The site on this target, a GxxExxY protein from Bacteria candidate phyla, posed a problem of mixed chemistry. An exposed strand edge offered backbone groups for hydrogen bonding, but its side chains mingled hydrophobic isoleucines with positively charged arginine and lysine, and a glutamine-bearing helix lay alongside. A binder had to cover this surface without leaving polar groups cut off from both water and a partner.

Target sequence: MATNNTNKKHTVSVKVIYPELSYQIVGILFNAHKELGMYAREKQYGDYIEKALKENGVICEREFDIGGSGNIVDFLIENKIVLELKTVKEMPQDNFRQIQNYLQQTKKRLGILVNFQESHLQPKRIIRIDNV

Starting minibinder, 67 residues: DMTEEEFEKALEELKSPLDFEEVLIEIYEKTKDEELRKRYVKELDKALKEKFGVNPSDFGVHIFVSQ

Backbone model:
């Protein structure tokens, strides 16, 4: 006699992808934006972020070359999250496609795409789902 | 594919806008049919707007299926 209540369990997977690490990264991104403003150079944001990650004991690889392919990721954080920085007036669709390609090549589940040339910073969470 | 019953239950169990990412991931993981997936995403967007008064675009979550 099987229990018949399985249909009343939550159907939603409790899978928030790296909630604590991504929260920490996003906080650093907002601090970088606050400290440097919206018109700094991309390298300046990268330098700030790298320093802040290190100060918080977060391991990162900057300008990570995906398997020697020549495709360079701005940050690979804790071997889990791809972070891509932009300093553009308007975010073109190609930037989304670029980080999607990086996630596929690295086999990572989560990317963060951020454009600092905005008055209100809006980091984007890019999530890769396996094609099964 | 995610069944209509599973989907309706996921919508009923929305407790806050923060549940959006989890439900969206489940739709993409369980639903291979692209047209059904699009419909479920539209209905999820509508449910968030009706229950919480928020626009899904405000969350900054973008999901794609790996090739």
């Amino acid at each position: 006699m099987a229990t018949n209540n399985t249909n009343k369990k939550h159907t939603v997977s409790v899978k928030v992808i790296y909630p604590e690490l991504s929260y920490q990264i996003v906080g650093i991104l907002f601090n970088a934006h606050k400290e440097l403003g919206m018109y700094a150079r991309e390298k300046q944001y990268g330098d700030y972020i790298e320093k802040a990650l290190k100060e918080n004991g977060v391991i990162c690889e900057r300008e990570f070359d995906i398997g020697g392919s020549g495709n360079i990721v701005d940050f690979l954080i804790e071997n889990k999250i791809v972070l891509e920085l932009k300093t553009v007036k308007e975010m073109p669709q190609d930037n989304f496609r670029q980080i999607q390609n990086y996630l596929q090549q690295t086999k990572k589940r989560l990317g963060i795409l951020v454009n600092f040339q905005e008055s209100h910073l809006q980091p984007k969470r890019i999530i890769r789902i396996d094609n099964v | 594919d995610m069944t209509e019953e599973e989907f309706e239950k996921a919508l009923e169990e929305l407790k806050s806008p923060l549940d959006f990412e989890e439900v969206l991931i489940e739709i993409y993981e369980k639903t291979k049919d692209e047209e059904l997936r699009k419909r479920y995403v539209k209905e999820l967007d509508k449910a968030l707007k009706e229950k919480f008064g928020v626009n899904p675009s405000d969350f900054g979550v973008h999901i794609f299926v790996s090739q």

Every structure and outcome here reflects a computational prediction of the interface, and none was measured in a laboratory.

In the starting design, the binder's C-terminal strand paired with the target strand from Arg125 to Ile129, and its second helix lay against target Ile17, Ile127 and Ile129. Each candidate was compared with the parent sequence, meaning the best design up to that point.

## Candidate 1: F20Y/G60N/I63V

Introducing F20Y/G60N/I63V gave an improvement in predicted binding, and this candidate became the parent sequence. Binder Asn60 kept the glycine's backbone hydrogen bond to target Arg125 and added packing and a hydrogen bond with Lys124. Binder Val63 lay against target Ile127 and Ile129, as the larger isoleucine had, while neither aromatic residue at position 20 made steady contact. This comparison alone could not assign the gain to any one change.

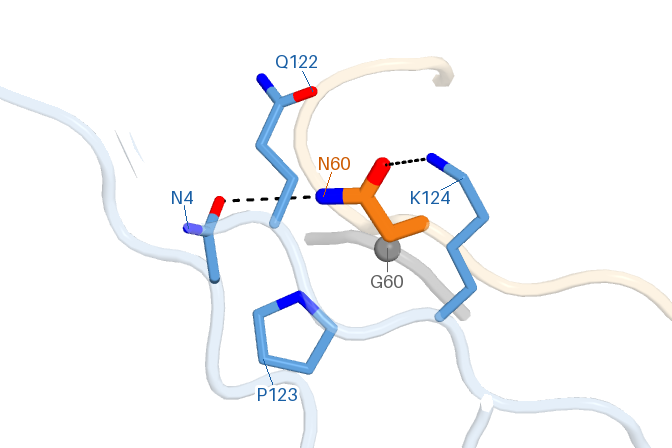
G60N is shown with the old residue in gray, the new side chain in orange, and target Asn4, Gln122, Pro123 and Lys124 in blue. In every panel, a dashed line is a polar contact in that particular model; a bond that most other predictions lack is treated as absent in the text.

## Candidate 2: S57E

The binder bearing S57E was predicted to hold the target about as well as the parent sequence, which stayed in place. Neither serine nor glutamate at this loop position made steady contact, so the added charge probably faced solvent. Binder Ile25 picked up packing against target Ile129 without evident benefit.

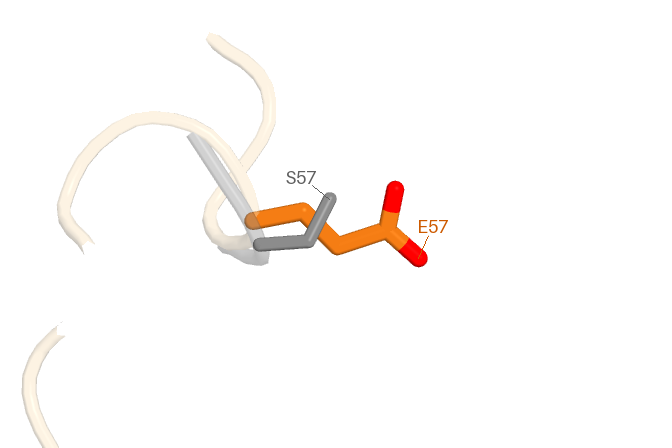
S57E is shown with no target residue close enough to draw.

## Candidate 3: K32M/V61T/F64M

With K32M/V61T/F64M included, the binder fell far short of the parent sequence in predicted binding, and the set was dropped. Binder Phe64 had nestled between the target's helix (Gln100, Leu103, Gln104) and strand (Ile126, Ile127, Arg128). Methionine preserved the backbone pairing but packed only against Gln100, Leu103 and Arg128.

Binder Thr61 merely grazed target Arg125, where valine had packed, and Met32 exchanged a hydrogen bond to the target's Val132 backbone for contact with Asn131. Looser packing along the strand was a plausible cause, although the changes were not tested separately.

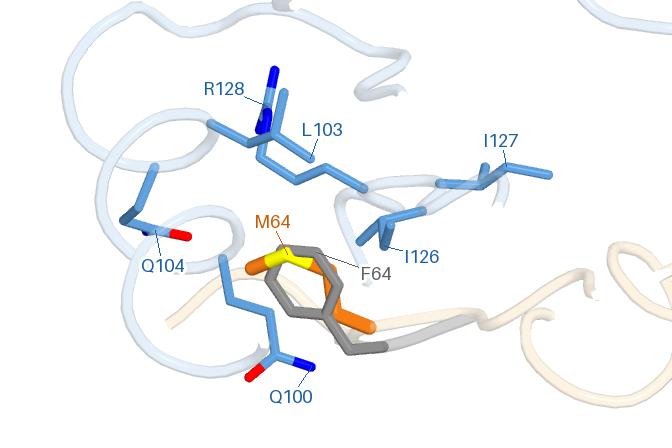
F64M is shown among target Gln100, Leu103, Gln104, Ile126, Ile127 and Arg128.

## Candidate 4: K46E

When introduced into this binder, K46E had no appreciable effect on modelled binding and was not kept. The position lay in the binder's third helix and had no steady target contact with either charge, which probably explained its tolerance.

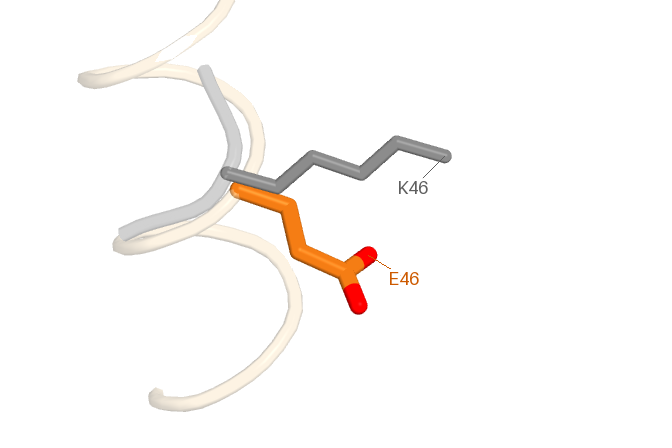
K46E is shown with no target residue within drawing distance.

## Candidate 5: K32Y/V65I/S66M

The K32Y/V65I/S66M variant showed reduced predicted binding and was set aside. Binder Ser66 had hydrogen-bonded to target Gln104, rested against Arg128 and paired with the Ile129 backbone. Methionine replaced these interactions with packing against target Gln100, Asn101 and Gln104, while binder Phe64 and Gln67 lost their hold on Gln104.

Binder Tyr32 lacked the lysine's hydrogen bond to target Val132, and binder Ile65 added contact with target Ile129. The new packing apparently did not make up for the lost interactions.

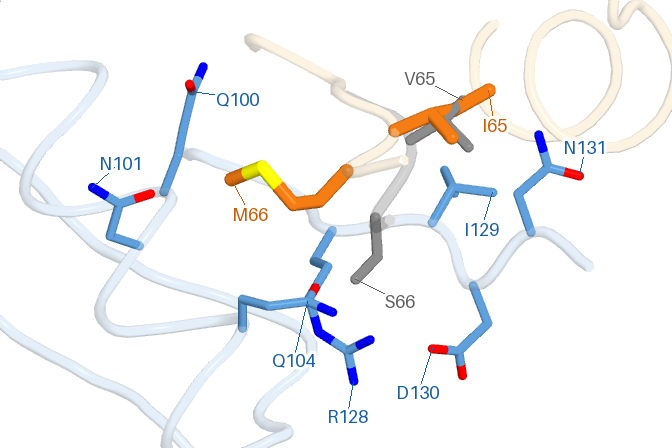
S66M and V65I are shown with target Gln100, Asn101, Gln104 and Arg128 through Asn131.

## Candidate 6: Y28W

Introducing Y28W produced no real shift in computed binding, so tyrosine stayed. Both rings only brushed target Ile129 from the binder's second helix, and the larger one added no firm packing. Binder Asn60 lost its hydrogen bond to target Lys124, and binder Val63 its contact with target Ile127, at no apparent cost.

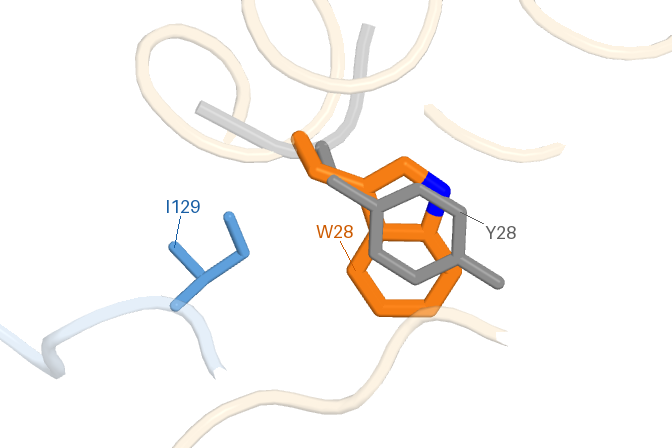
Y28W is shown beside target Ile129.

## Candidate 7: N60H

The binder bearing N60H was expected to bind about as well as the parent sequence and did not replace it. Histidine gave up the hydrogen bond to target Lys124 but lay against Gln122 and Lys124, keeping the backbone bond to Arg125. Binder Glu22 also gained a salt bridge to target Lys15. Either the new contacts compensated or the lost bond mattered little.

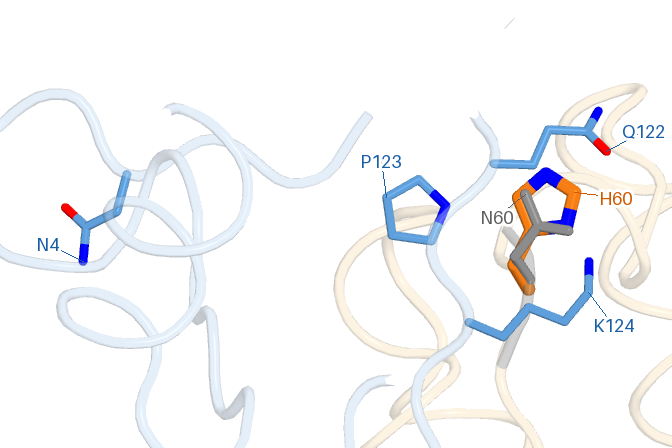
N60H is shown near target Asn4, Gln122, Pro123 and Lys124.

## Candidate 8: L18F/I25M/E29P

With L18F/I25M/E29P included, the binder was predicted to underperform the parent sequence by a wide margin, and none of these second-helix changes was kept. Binder Pro29 lost the glutamate's packing against target Ile129. Binder Met25 retained target Ile127 but traded Ile17 for Ile129, and position 18 made no steady contact before or after. Proline lacks the amide hydrogen that a helix uses, so it may have disturbed the fold, but its share of the loss was not isolated.

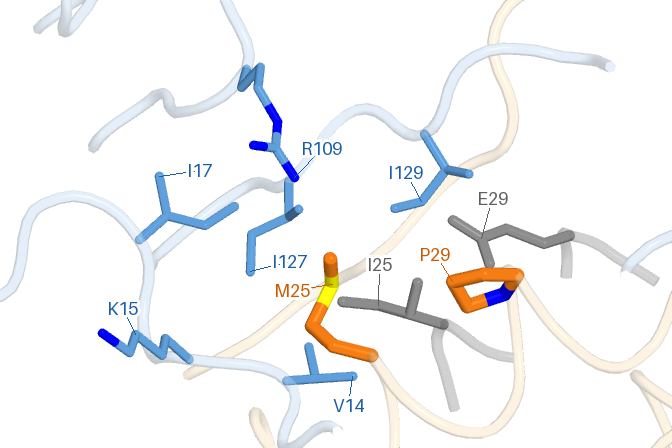
I25M and E29P are shown with target Val14, Lys15, Ile17, Arg109, Ile127 and Ile129.

## Candidate 9: N60G

When introduced into this binder, N60G left predicted binding essentially unchanged, and the parent sequence kept Asn60. Restoring glycine removed the contacts with target Lys124 but preserved the backbone bond to Arg125, while binder Asp19 gained contact with target Lys15. The asparagine side chain thus seemed dispensable, pointing to F20Y, I63V or both as the source of the first candidate's gain.

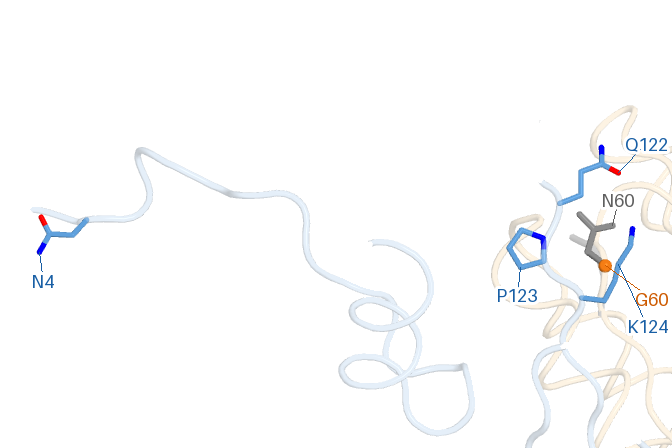
N60G is shown beside target Asn4, Gln122, Pro123 and Lys124.

## Candidate 10: F64Q

The F64Q variant showed sharply reduced predicted binding and was rejected. Glutamine maintained the strand pairing and hydrogen-bonded to the target's Gln100 backbone, but lost the ring's packing against Leu103, Gln104, Ile126 and Ile127. Binder Ser66 and Gln67 also lost their hydrogen bonds to target Gln104. A flexible polar amide appeared to be a poor substitute for a broad hydrophobic ring in this pocket.

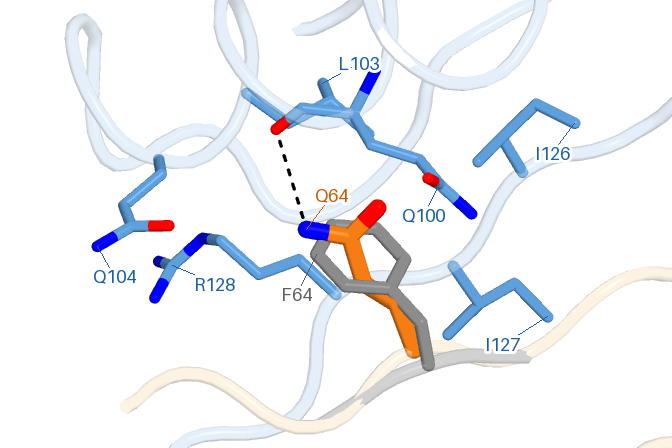
F64Q is shown among target Gln100, Leu103, Gln104 and Ile126 through Arg128.

## Candidate 11: Y28L/V63E/S66N

Introducing Y28L/V63E/S66N brought a steep decline in predicted binding, and the parent sequence stood. The variant could not be placed reliably on the target, so its contacts were unknown. Binder Val63 had sat against target Ile127 and Ile129, where burying a carboxylate would probably be costly. Replacing binder Ser66, a partner of target Gln104, or binder Tyr28, which skimmed target Ile129, could also have contributed.

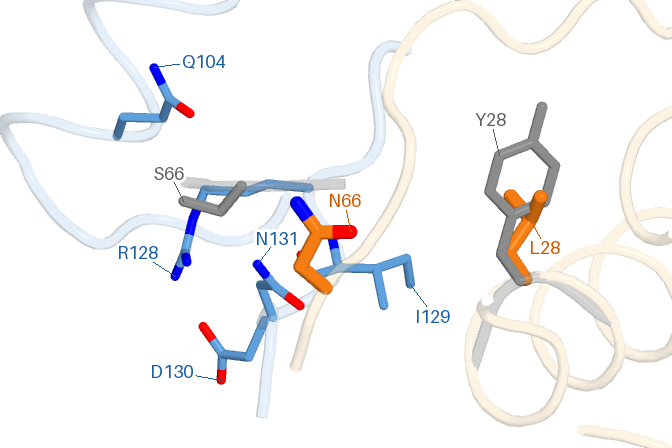
S66N and Y28L are laid onto the parent sequence's pose, with target Gln104 and Arg128 through Asn131.

## Candidate 12: S66M

The binder bearing S66M was predicted to hold the target less well than the parent sequence, so serine stayed. Methionine only packed against target Gln104, giving up the hydrogen bond to that residue, the contact with Arg128 and the backbone pairing with Ile129. This change was therefore sufficient for a decline like that of candidate 5, suggesting that a small hydroxyl-bearing residue suited the end of the strand.

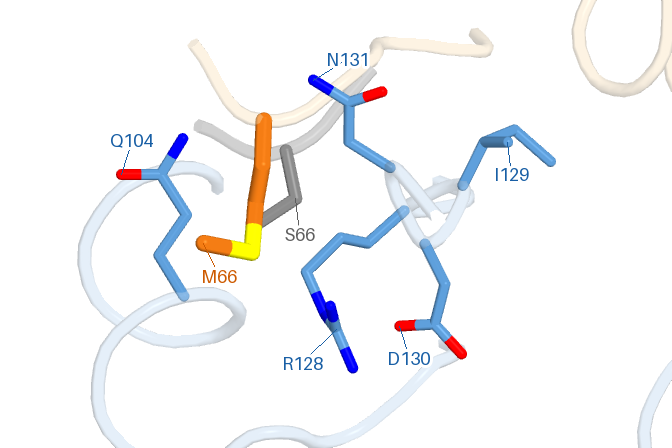
S66M is shown with target Gln104, Arg128, Ile129, Asp130 and Asn131.

## Candidate 13: F64N

With F64N included, the binder trailed far behind the parent sequence in modelled binding, and phenylalanine was retained. The short asparagine packed only against target Gln100, and binder Ser66 and Gln67 again lost their bonds to target Gln104. Backbone pairing with target Ile127 and Ile129 survived, as it had with methionine and glutamine, implying that it could not compensate for a poorly filled pocket.

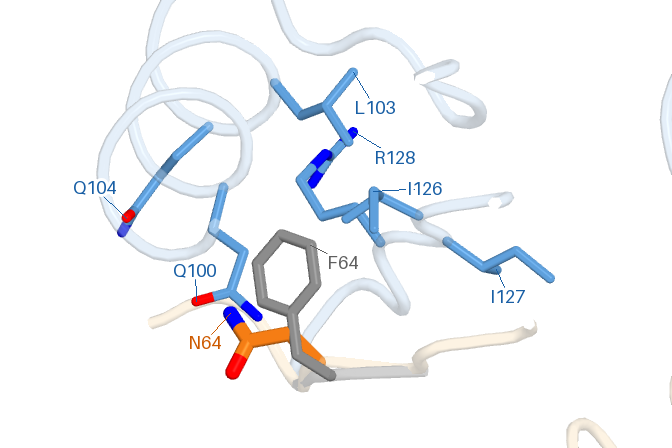
F64N is shown among target Gln100, Leu103, Gln104 and Ile126 through Arg128.

## Candidate 14: E29F

When introduced into this binder, E29F severely impaired predicted binding and was discarded. Glutamate had rested against target Ile129 from the second helix, whereas the variant had no dependable bound arrangement. The rigid ring may have been too bulky for the space, but there were no contacts to confirm this.

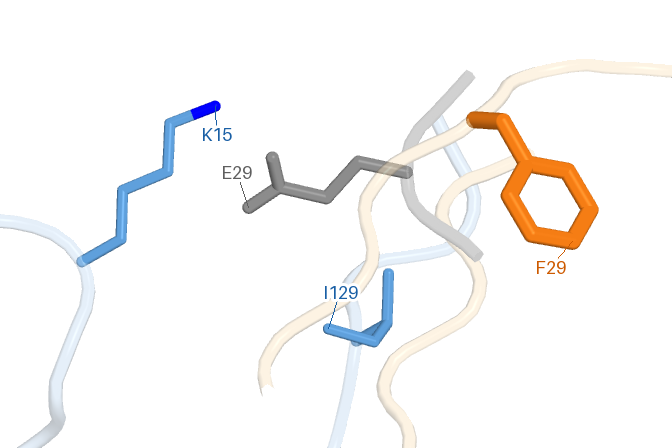
E29F is laid onto the parent sequence's pose beside target Lys15 and Ile129.

## Candidate 15: E29Q

The E29Q variant showed essentially unchanged predicted binding, and glutamate remained. Glutamine, similar in shape but neutral, preserved the packing against target Ile129. Taken with the phenylalanine and proline candidates, this suggested that binder position 29 depended more on a flexible, helix-compatible residue than on negative charge.

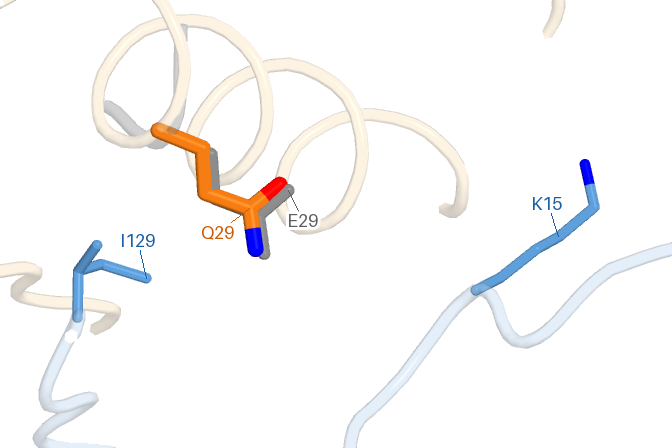
E29Q is shown beside target Lys15 and Ile129.

## Candidate 16: D19A

Introducing D19A gave no clear shift in computed binding, and it was not carried forward. Neither aspartate nor alanine steadily reached the target from this second-helix position, so removing the charge seemed neither to cost nor to gain much.

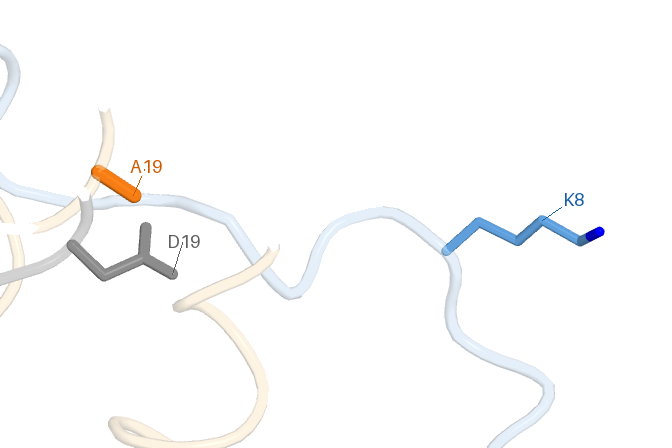
D19A is shown with target Lys8.

## Candidate 17: E21Q

The binder bearing E21Q was predicted to bind far more weakly than the parent sequence and was rejected. From the second helix, binder Glu21 had formed a salt bridge with target Arg125 and packed against Ile127. Glutamine made only glancing contact with those residues and Lys15. Binder Ile25 also lost target Ile17, and binder Val61 lost target Arg125. Because the change removed charge while largely preserving shape, the salt bridge probably anchored the surrounding packing.

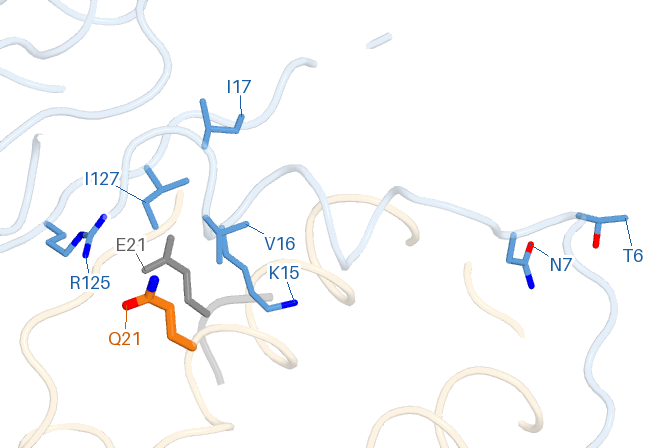
E21Q is shown with target residues including Lys15, Val16, Ile17, Arg125 and Ile127.

## Candidate 18: D19Q

With D19Q included, the binder was predicted to outbind the parent sequence and took its place. Glutamine lightly touched target Val14, where aspartate had made no steady contact. Along the same helix, binder Glu22 gained a hydrogen bond to the target's Lys15 backbone, and binder Ile25 gained packing against target Ile129. Since alanine had made no difference, glutamine's longer reach was a likelier explanation than loss of charge alone.

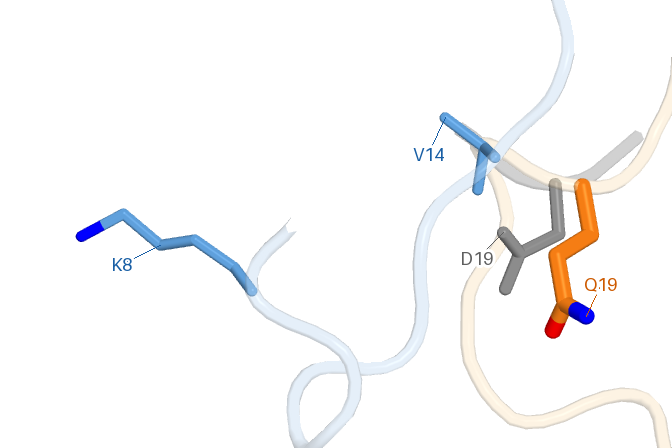
D19Q is shown with target Lys8 and Val14.

## Candidate 19: F59M

When introduced into this binder, F59M improved predicted binding and was kept. Neither residue at this loop position made steady target contact, and binder Glu21, Ile25 and Val61 lost packing against target Val16, Ile129 and Arg125, respectively. The contacts did not explain the gain.

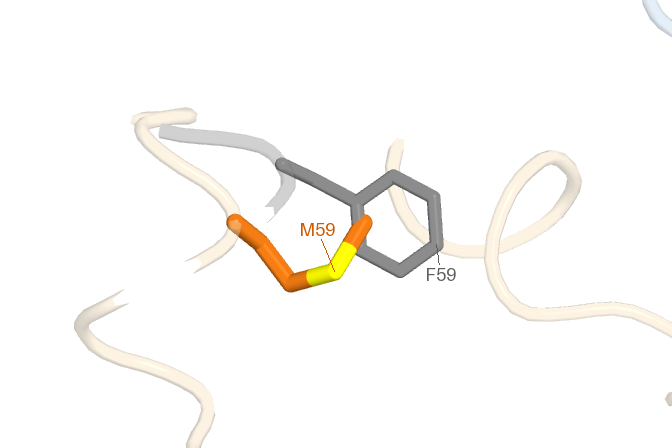
F59M is shown with no target residue near enough to draw.

## The best design and what the target favored

Candidate 19 was the best overall, carrying D19Q/F20Y/F59M/G60N/I63V. Its interface was modelled with confidence, and its predicted binding was far better than that of the starting design.

Final sequence: DMTEEEFEKALEELKSPLQYEEVLIEIYEKTKDEELRKRYVKELDKALKEKFGVNPSDMNVHVFVSQ

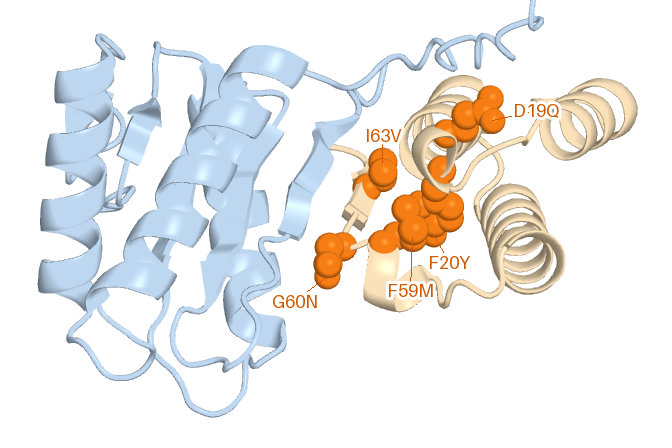
The whole final complex is shown with the target in pale blue, the binder in pale orange and the side chains that differ from the start as orange spheres.

The predictions favored a binder whose residues 60 to 66 paired with the target backbone at Arg125, Ile127 and Ile129. On that segment they preferred phenylalanine at 64, filling the pocket by target Leu103 and Ile126, and serine at 66, hydrogen-bonding to target Gln104. Hydrophobic binder residues at 25 and 63 covered the target's isoleucines, and binder His62, which was never varied, lay against target Phe96. On the second helix, the predictions favored a negative charge at 21 facing target Arg125, glutamate or glutamine at 29, and glutamine at 19. Methionine was preferred to phenylalanine at loop position 59, for reasons that remained unclear.

The single changes to avoid, by these predictions, were a polar amide at binder position 64, methionine at 66, phenylalanine at 29 and loss of the charge at 21. Proline at 29, glutamate at 63 and methionine at 64 were also suspect, though tested only alongside other changes. Binder positions 28, 46, 57 and 60 tolerated the single changes tried and appeared to leave the most freedom.